# Reading a nanobody's interface with a peptidylprolyl isomerase

The surface this nanobody covers, on a peptidylprolyl isomerase from Mucilaginibacter, is a spread of hydrophobic side chains bordered by acidic ones. All structures here, and all verdicts on binding, are computed rather than measured.

The target, possibly one domain of the protein: MEVAANTVVAIRYVMKNGQGEVLEDIMDKPPVEYLHGSGDILPGLEKGLDGLPAGFSKLIKFTIDDNSQETYFINVKIDSIRAATPAEIERGKPEPKHADNSCGPGCRC

The starting nanobody: QLQLVESGGGLVQAGGSMRLSCAASRNIVFLVVGWHRQAPGKQRELVAKIFLAVTEYADSVKGRFTISRDNTKNTVYLQMNSLKVEDTAVYYCAAVKEKGTDDYWGQGTQVTVSS

Structure prediction before any mutation:
Amino acid sequence: MEVAANTVVAIRYVMKNGQGEVLEDIMDKPPVEYLHGSGDILPGLEKGLDGLPAGFSKLIKFTIDDNSQETYFINVKIDSIRAATPAEIERGKPEPKHADNSCGPGCRC
Amino acid sequence: QLQLVESGGGLVQAGGSMRLSCAASRNIVFLVVGWHRQAPGKQRELVAKIFLAVTEYADSVKGRFTISRDNTKNTVYLQMNSLKVEDTAVYYCAAVKEKGTDDYWGQGTQVTVSS
């Protein structure tokens, strides 16, 4: 499965400035999830990850916006990919880890 | 839909400090979030923005203001130190897309700096 619209993508990353300083490194921490195609992620990053399979890494160069004078680099690893549920698509974000509590006893999830 | 709620504004004397908070109803971890301000009779201007660990500031506030985030609380902060009368404005939190279209804005919080 590849990163595509309506997939929940879990990523890890190392981010650096233009001088090579590490600003943030979560490669040995829990991955962060997002819903691809939702608008919940910087468009340049979303475009850079589109079509990648799980286990792949990509170095993405970005600026915060058109007014930024500095360029940053983020090396992103695709940790996992799954199809989003209809509820996740409607909400525009991944289900929290306690999603089963939203149904309560006696309802289908 | 993303909702942003600012808090922490009020009256403070020049030279004082204040911290603003922006609580988000949806995950903003991978969005650019910024603080803007609008003084009476003036255009809204960018104050600071943050994306992950990257921060950028307007020249007028560099060294005095600090933007930060707490992803576990889905909240962005603006710490304002060495406040001046010219910092008086309504401060808005915004989640800004790369092109600046379809931005999400809070209702604003008043900051008044008296001499």

Numbering is sequential along each chain. Every change is in the binder, and each mutant is made from and compared with the template, the best design so far.

## 1. F30L

F30 in CDR1 rests against target I11, V32, Y34, I41 and L45, with a backbone hydrogen bond to L42. Is predicted binding diminished in the F30L mutant?

No, it is enhanced, and this becomes the template. Leucine keeps all those contacts except L45, while binder V29 gains target V32. The smaller, flexible side chain may fit this hydrophobic pocket more comfortably.

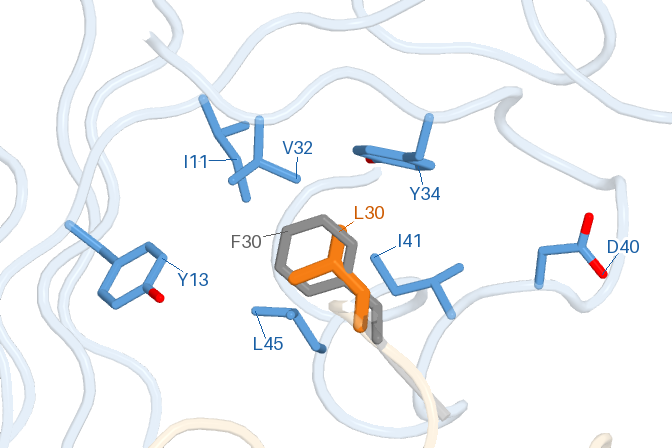
F30L near target I11, Y34 and I41, with the old side chain gray, the new one orange and target residues blue. Here and below, any dashes link polar atoms that lie close in one sampled model; some don't hold up in repeat predictions, and the text doesn't count them.

## 2. L52V

L52 in CDR2 touches target Y13 and M15. Is L52V predicted to bind worse than the template?

Yes, it is worse. Valine keeps target M15 but trades Y13 for E24, and some contacts elsewhere disappear. It is probably too short to reach the aromatic ring.

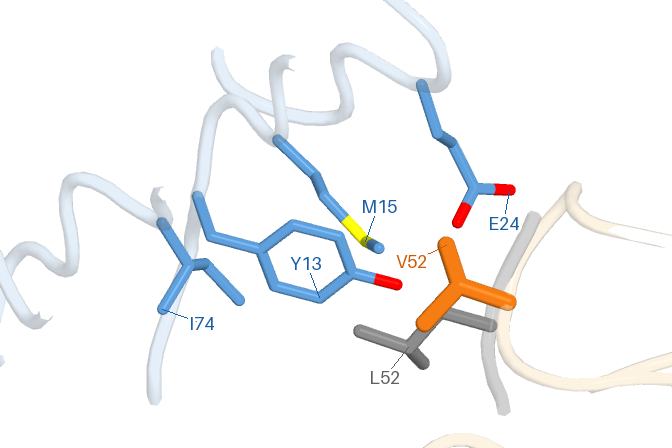
L52V beside target Y13, M15 and E24.

## 3. R26Y, L52F, K99Y

R26 forms a salt bridge with target D40, L52 meets target Y13 and M15, and K99 grazes target P43 and D66. True or false: these changes alter predicted binding very little.

False; it deteriorates sharply, and no reliable pose emerges. Losing the salt bridge may contribute, but no change is isolated.

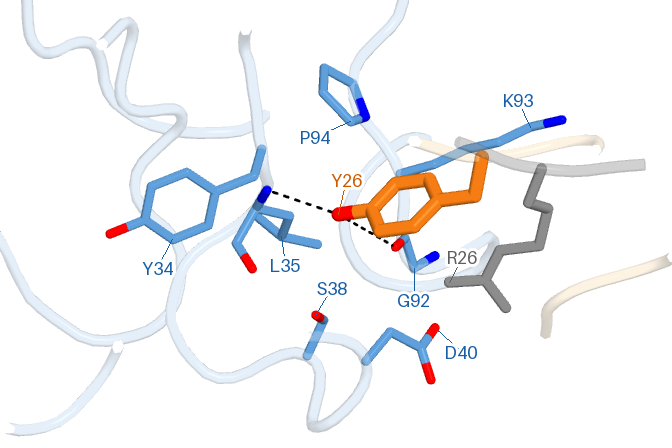
R26Y near target D40, G92 and K93.

## 4. F51L, E56D, V96S

F51 lies against target L42, F62 and I64, E56 touches target I64 and hydrogen-bonds to S68, and V96 has no steady contact. Should we expect these changes to leave binding intact, or alter it?

Alter it, much for the worse. The model cannot place this mutant confidently, so lost aromatic packing is only a suspect.

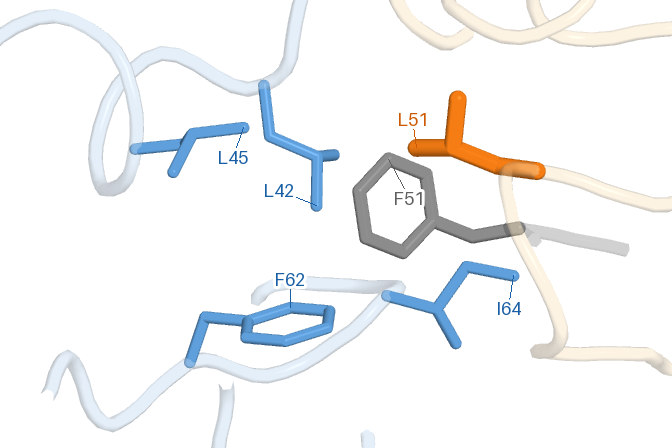
F51L beside target L42, F62 and I64.

## 5. K97R

K97 in CDR3 leans on target G39. K97R: keep or toss?

Either. Predicted binding is about the same, and the template stays. Arginine preserves the charge but makes no steady contact, suggesting that touching G39 matters little.

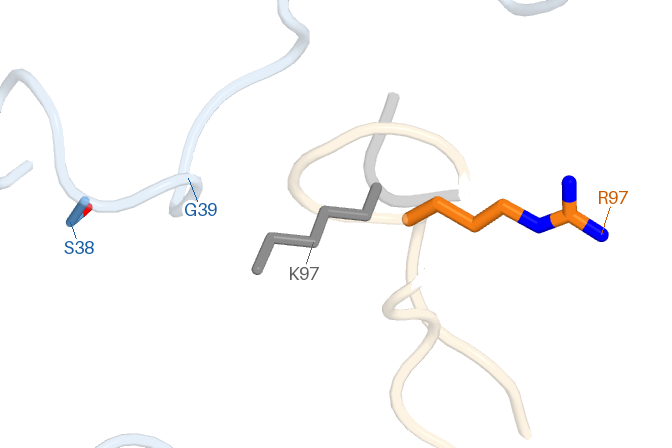
K97R near target S38 and G39.

## 6. N27F, V54Y, E56R

N27 hydrogen-bonds to the backbone of target E33, V54 sits against target M15, I64 and Y72, and E56 lies near the like-charged target D65. Is predicted binding diminished in this mutant?

Yes, diminished. F27 meets target V32, E33, Y34 and K93, and R56 forms a salt bridge with target D65, but Y54 loses target M15. Poorer hydrophobic packing may outweigh the gains.

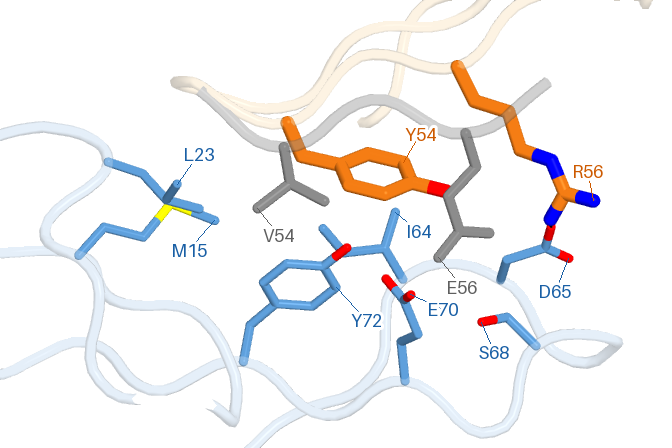
V54Y and E56R near target M15, I64, D65 and Y72.

## 7. L30Y, F51I, K99Y

L30 occupies the pocket around target I11, F51 meets target L42, F62 and I64, and K99 is peripheral. Is this mutant predicted to bind worse than the template?

Yes, far worse, with no dependable pose. Two hydrophobic contact sites change together, so blame cannot be assigned.

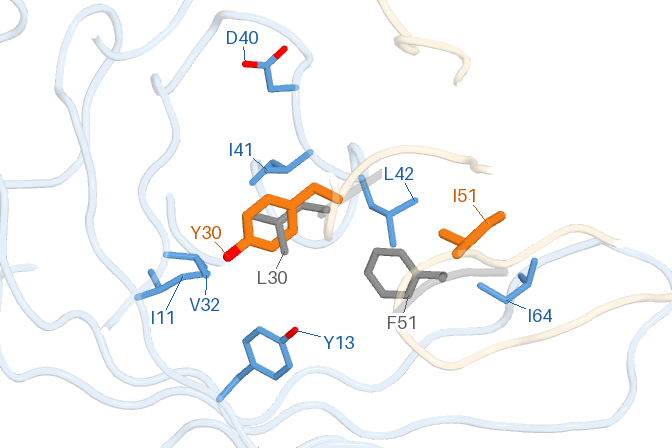
L30Y and F51I among target I11, I41, L42 and I64.

## 8. V54S

V54 nestles against target M15, I64 and Y72. True or false: V54S alters predicted binding very little.

False; it deteriorates greatly, and the pose becomes uncertain. Small, polar serine probably cannot cover this greasy patch as valine does.

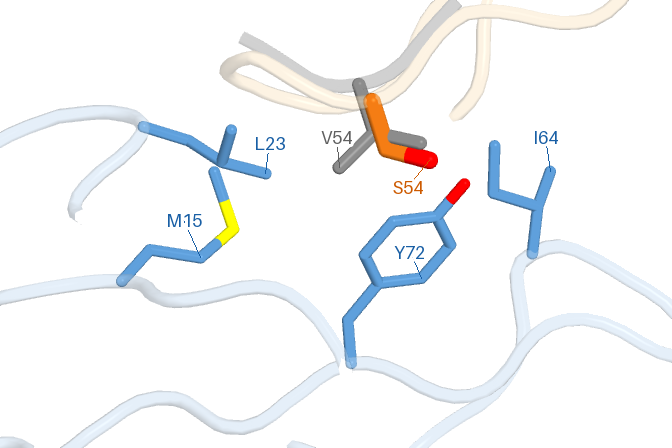
V54S laid onto the template's pose, near target M15, L23, I64 and Y72.

## 9. L30M, K49E, K99H

L30 fills its pocket, K49 forms a salt bridge with target D65, and K99 only brushes the target. Should we expect binding to survive these changes intact?

No, it is predicted to fall steeply, with no trustworthy pose. Putting an acid opposite D65 plausibly causes repulsion, though the other changes may share responsibility.

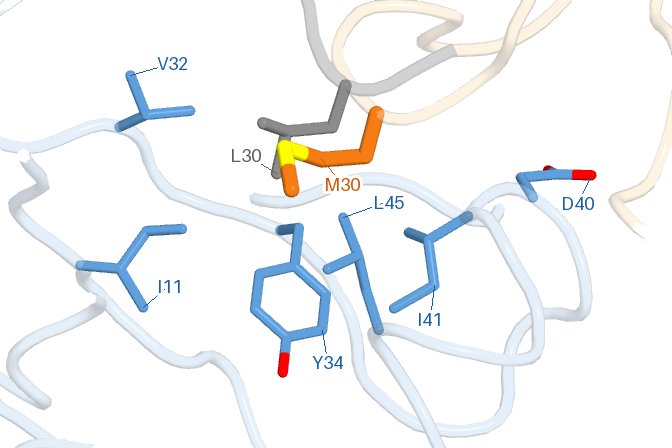
L30M among target I11, V32, Y34 and I41.

## 10. V54Y

Return to V54 and its target neighbours M15, I64 and Y72. V54Y alone: keep or toss?

Toss; predicted binding worsens greatly, and no clear pose is found. Tyrosine is probably too bulky here. Mutant 6 carries it with less damage, so its companion changes may partly compensate.

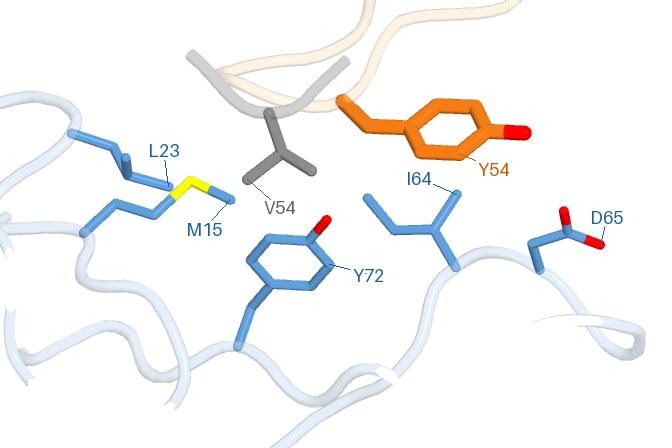
V54Y near target M15, L23, I64 and Y72.

## 11. R26S, L30V, A53Y

R26 pairs with target D40, L30 sits in its pocket, and A53 touches target L23 and E24, hydrogen-bonding to the latter through its backbone. Is predicted binding diminished in this mutant?

Yes, severely. Without a reliable pose, contacts cannot tell us whether lost charge, an underfilled pocket or added bulk is responsible.

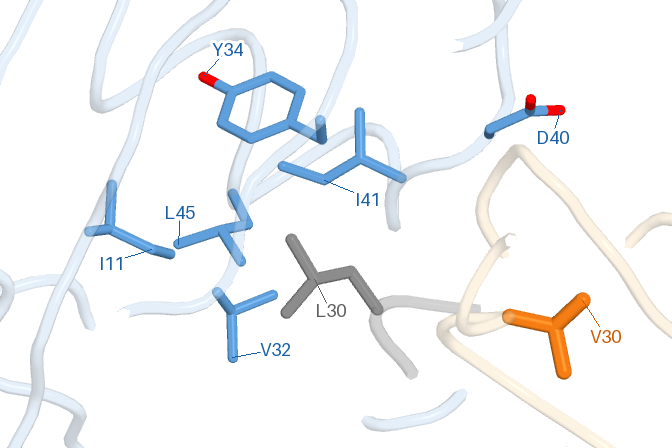
L30V laid onto the template's pose, near target I11, Y34 and I41.

## 12. R26N, F51V, L52Y

R26 engages target D40, while F51 and L52 cover the surface that includes target F62 and M15. Is this mutant predicted to bind worse than the template?

Yes, much worse, and its placement is unresolved. Shrinking one hydrophobic side chain while enlarging its neighbour may spoil the fit, and asparagine cannot form the salt bridge.

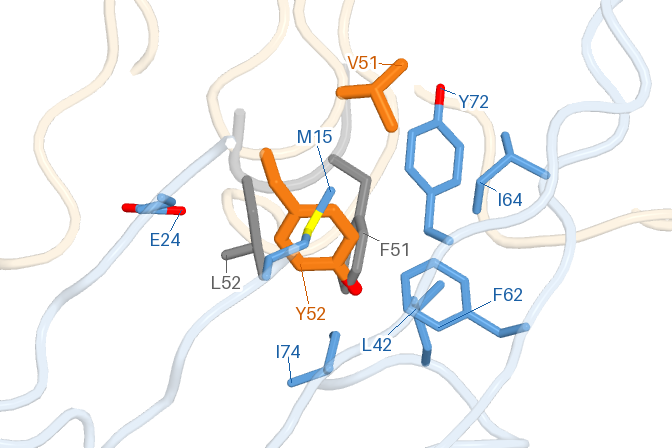
L52Y and F51V near target M15, L42, F62 and I64.

## 13. V29A, V54I, K97R

V29 touches target V32, V54 meets target M15, I64 and Y72, and K97 rests on target G39. True or false: these changes alter predicted binding very little.

False; it improves, and all three enter the template. I54 adds target L23 and F62, R97 hydrogen-bonds to the backbone of target S38, and A29 has no steady contact. Fuller packing by isoleucine is a plausible reason, since K97R alone is neutral, but no mutant isolates it.

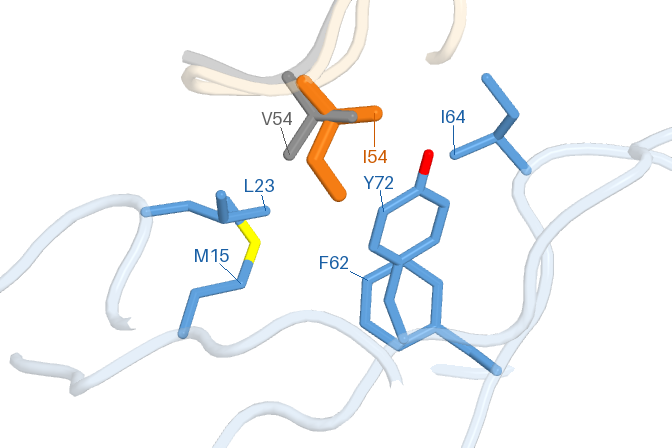
V54I, with the old binder laid onto the new pose, near target M15, L23, F62 and Y72.

## 14. L30I

L30 contacts target I11, V32, Y34 and I41, and its backbone bonds to L42. Should we expect L30I to leave binding intact, or alter it?

Alter it, much for the worse in the prediction. Isoleucine retains only target Y34 and I41 and loses the hydrogen bond, while binder F51 loses target I64. The size is unchanged, so branching next to the backbone is the likely problem.

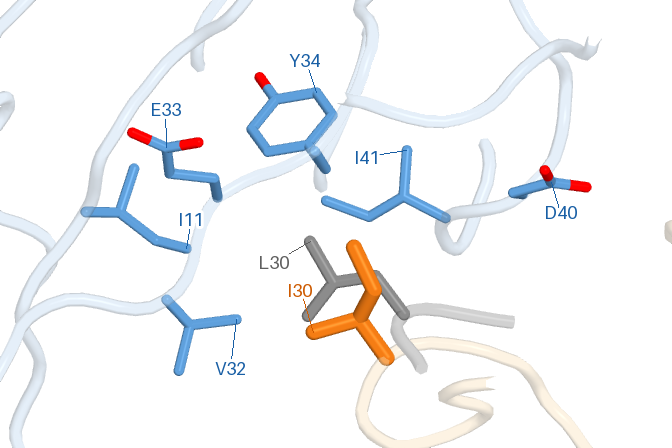
L30I among target I11, V32, Y34 and I41.

## 15. L31Y

L31 in CDR1 lies on the target loop at D40 and I41. L31Y: keep or toss?

Toss; predicted binding worsens drastically, leaving no convincing pose. A rigid ring may not fit so close to this loop.

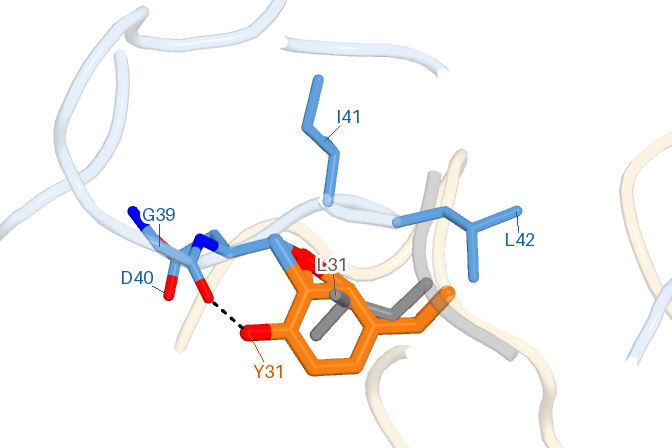
L31Y beside target G39, D40, I41 and L42.

## 16. V32I, E56Y, E98G

Binder V32 and E56 touch target I64, E56 also hydrogen-bonds to target S68 and Y72, and E98 skims target P43. Is predicted binding diminished in this mutant?

No, it is enhanced, and all three changes carry forward. I32 adds target L42, Y56 trades the old contacts for packing against target D65, and G98 remains peripheral. Binder K49 gains a hydrogen bond to the backbone of target I64. Extra packing and less negative charge near an acidic loop may both help.

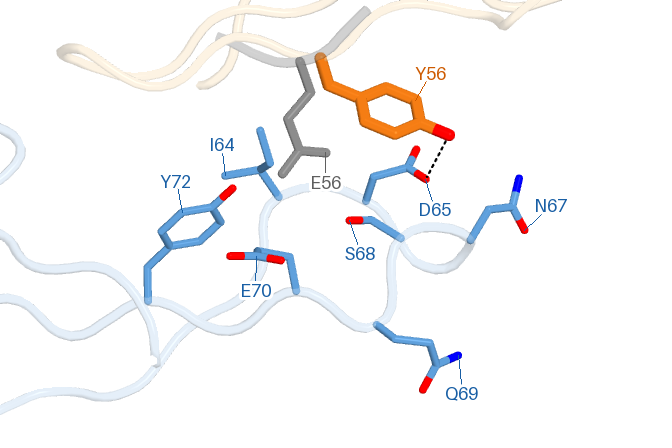
E56Y near target I64, D65, S68 and Y72.

## 17. L30F, F51V, G98Y

L30 holds its pocket, F51 meets target L42, F62 and I64, and G98 scarcely reaches target P43. Is this mutant predicted to bind worse than the template?

Yes, far worse. The pose shifts, and Y98 lies along target G39 to P43. However, F30 lacks the backbone bond to target L42, V51 misses target F62, and binder I32 loses its packing. The new contacts apparently fail to repay these losses.

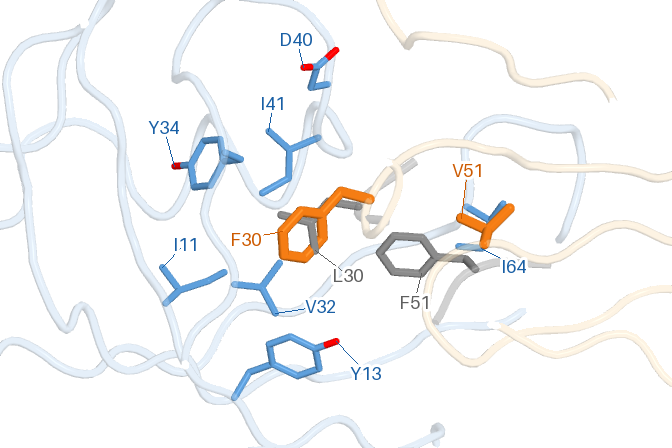
L30F and F51V near target I11, Y13, I41 and I64.

## What this target wants

The best design is mutant 16, carrying V29A, F30L, V32I, V54I, E56Y, K97R and E98G. It is predicted to bind far better than the start, with a confidently modelled interface.

Its sequence: QLQLVESGGGLVQAGGSMRLSCAASRNIALLIVGWHRQAPGKQRELVAKIFLAITYYADSVKGRFTISRDNTKNTVYLQMNSLKVEDTAVYYCAAVRGKGTDDYWGQGTQVTVSS

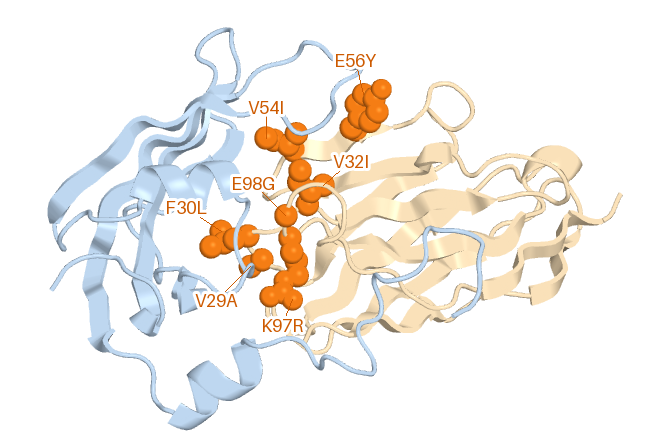
The final complex, with the target pale blue, the binder pale orange and side chains that differ from the start as orange spheres.

The predictions favor an interface carried by closely fitted hydrophobic side chains in CDR1 and CDR2. Binder position 30 does best with leucine, its backbone bonded to target L42. Position 54 suits valine or isoleucine against target M15, I64 and Y72. Leucine is preferred to the alternatives tried at 31 and 52. Phenylalanine at 51, isoleucine at 32 and tyrosine at 56 also look favorable, though that evidence comes only from combined changes, as does the case for keeping binder R26 and K49 positive opposite target D40 and D65.

The predictions disfavor isoleucine at 30, tyrosine at 31, valine at 52, and serine or tyrosine at 54. On this surface, a hydrophobic side chain appears to need the right length and branching as well.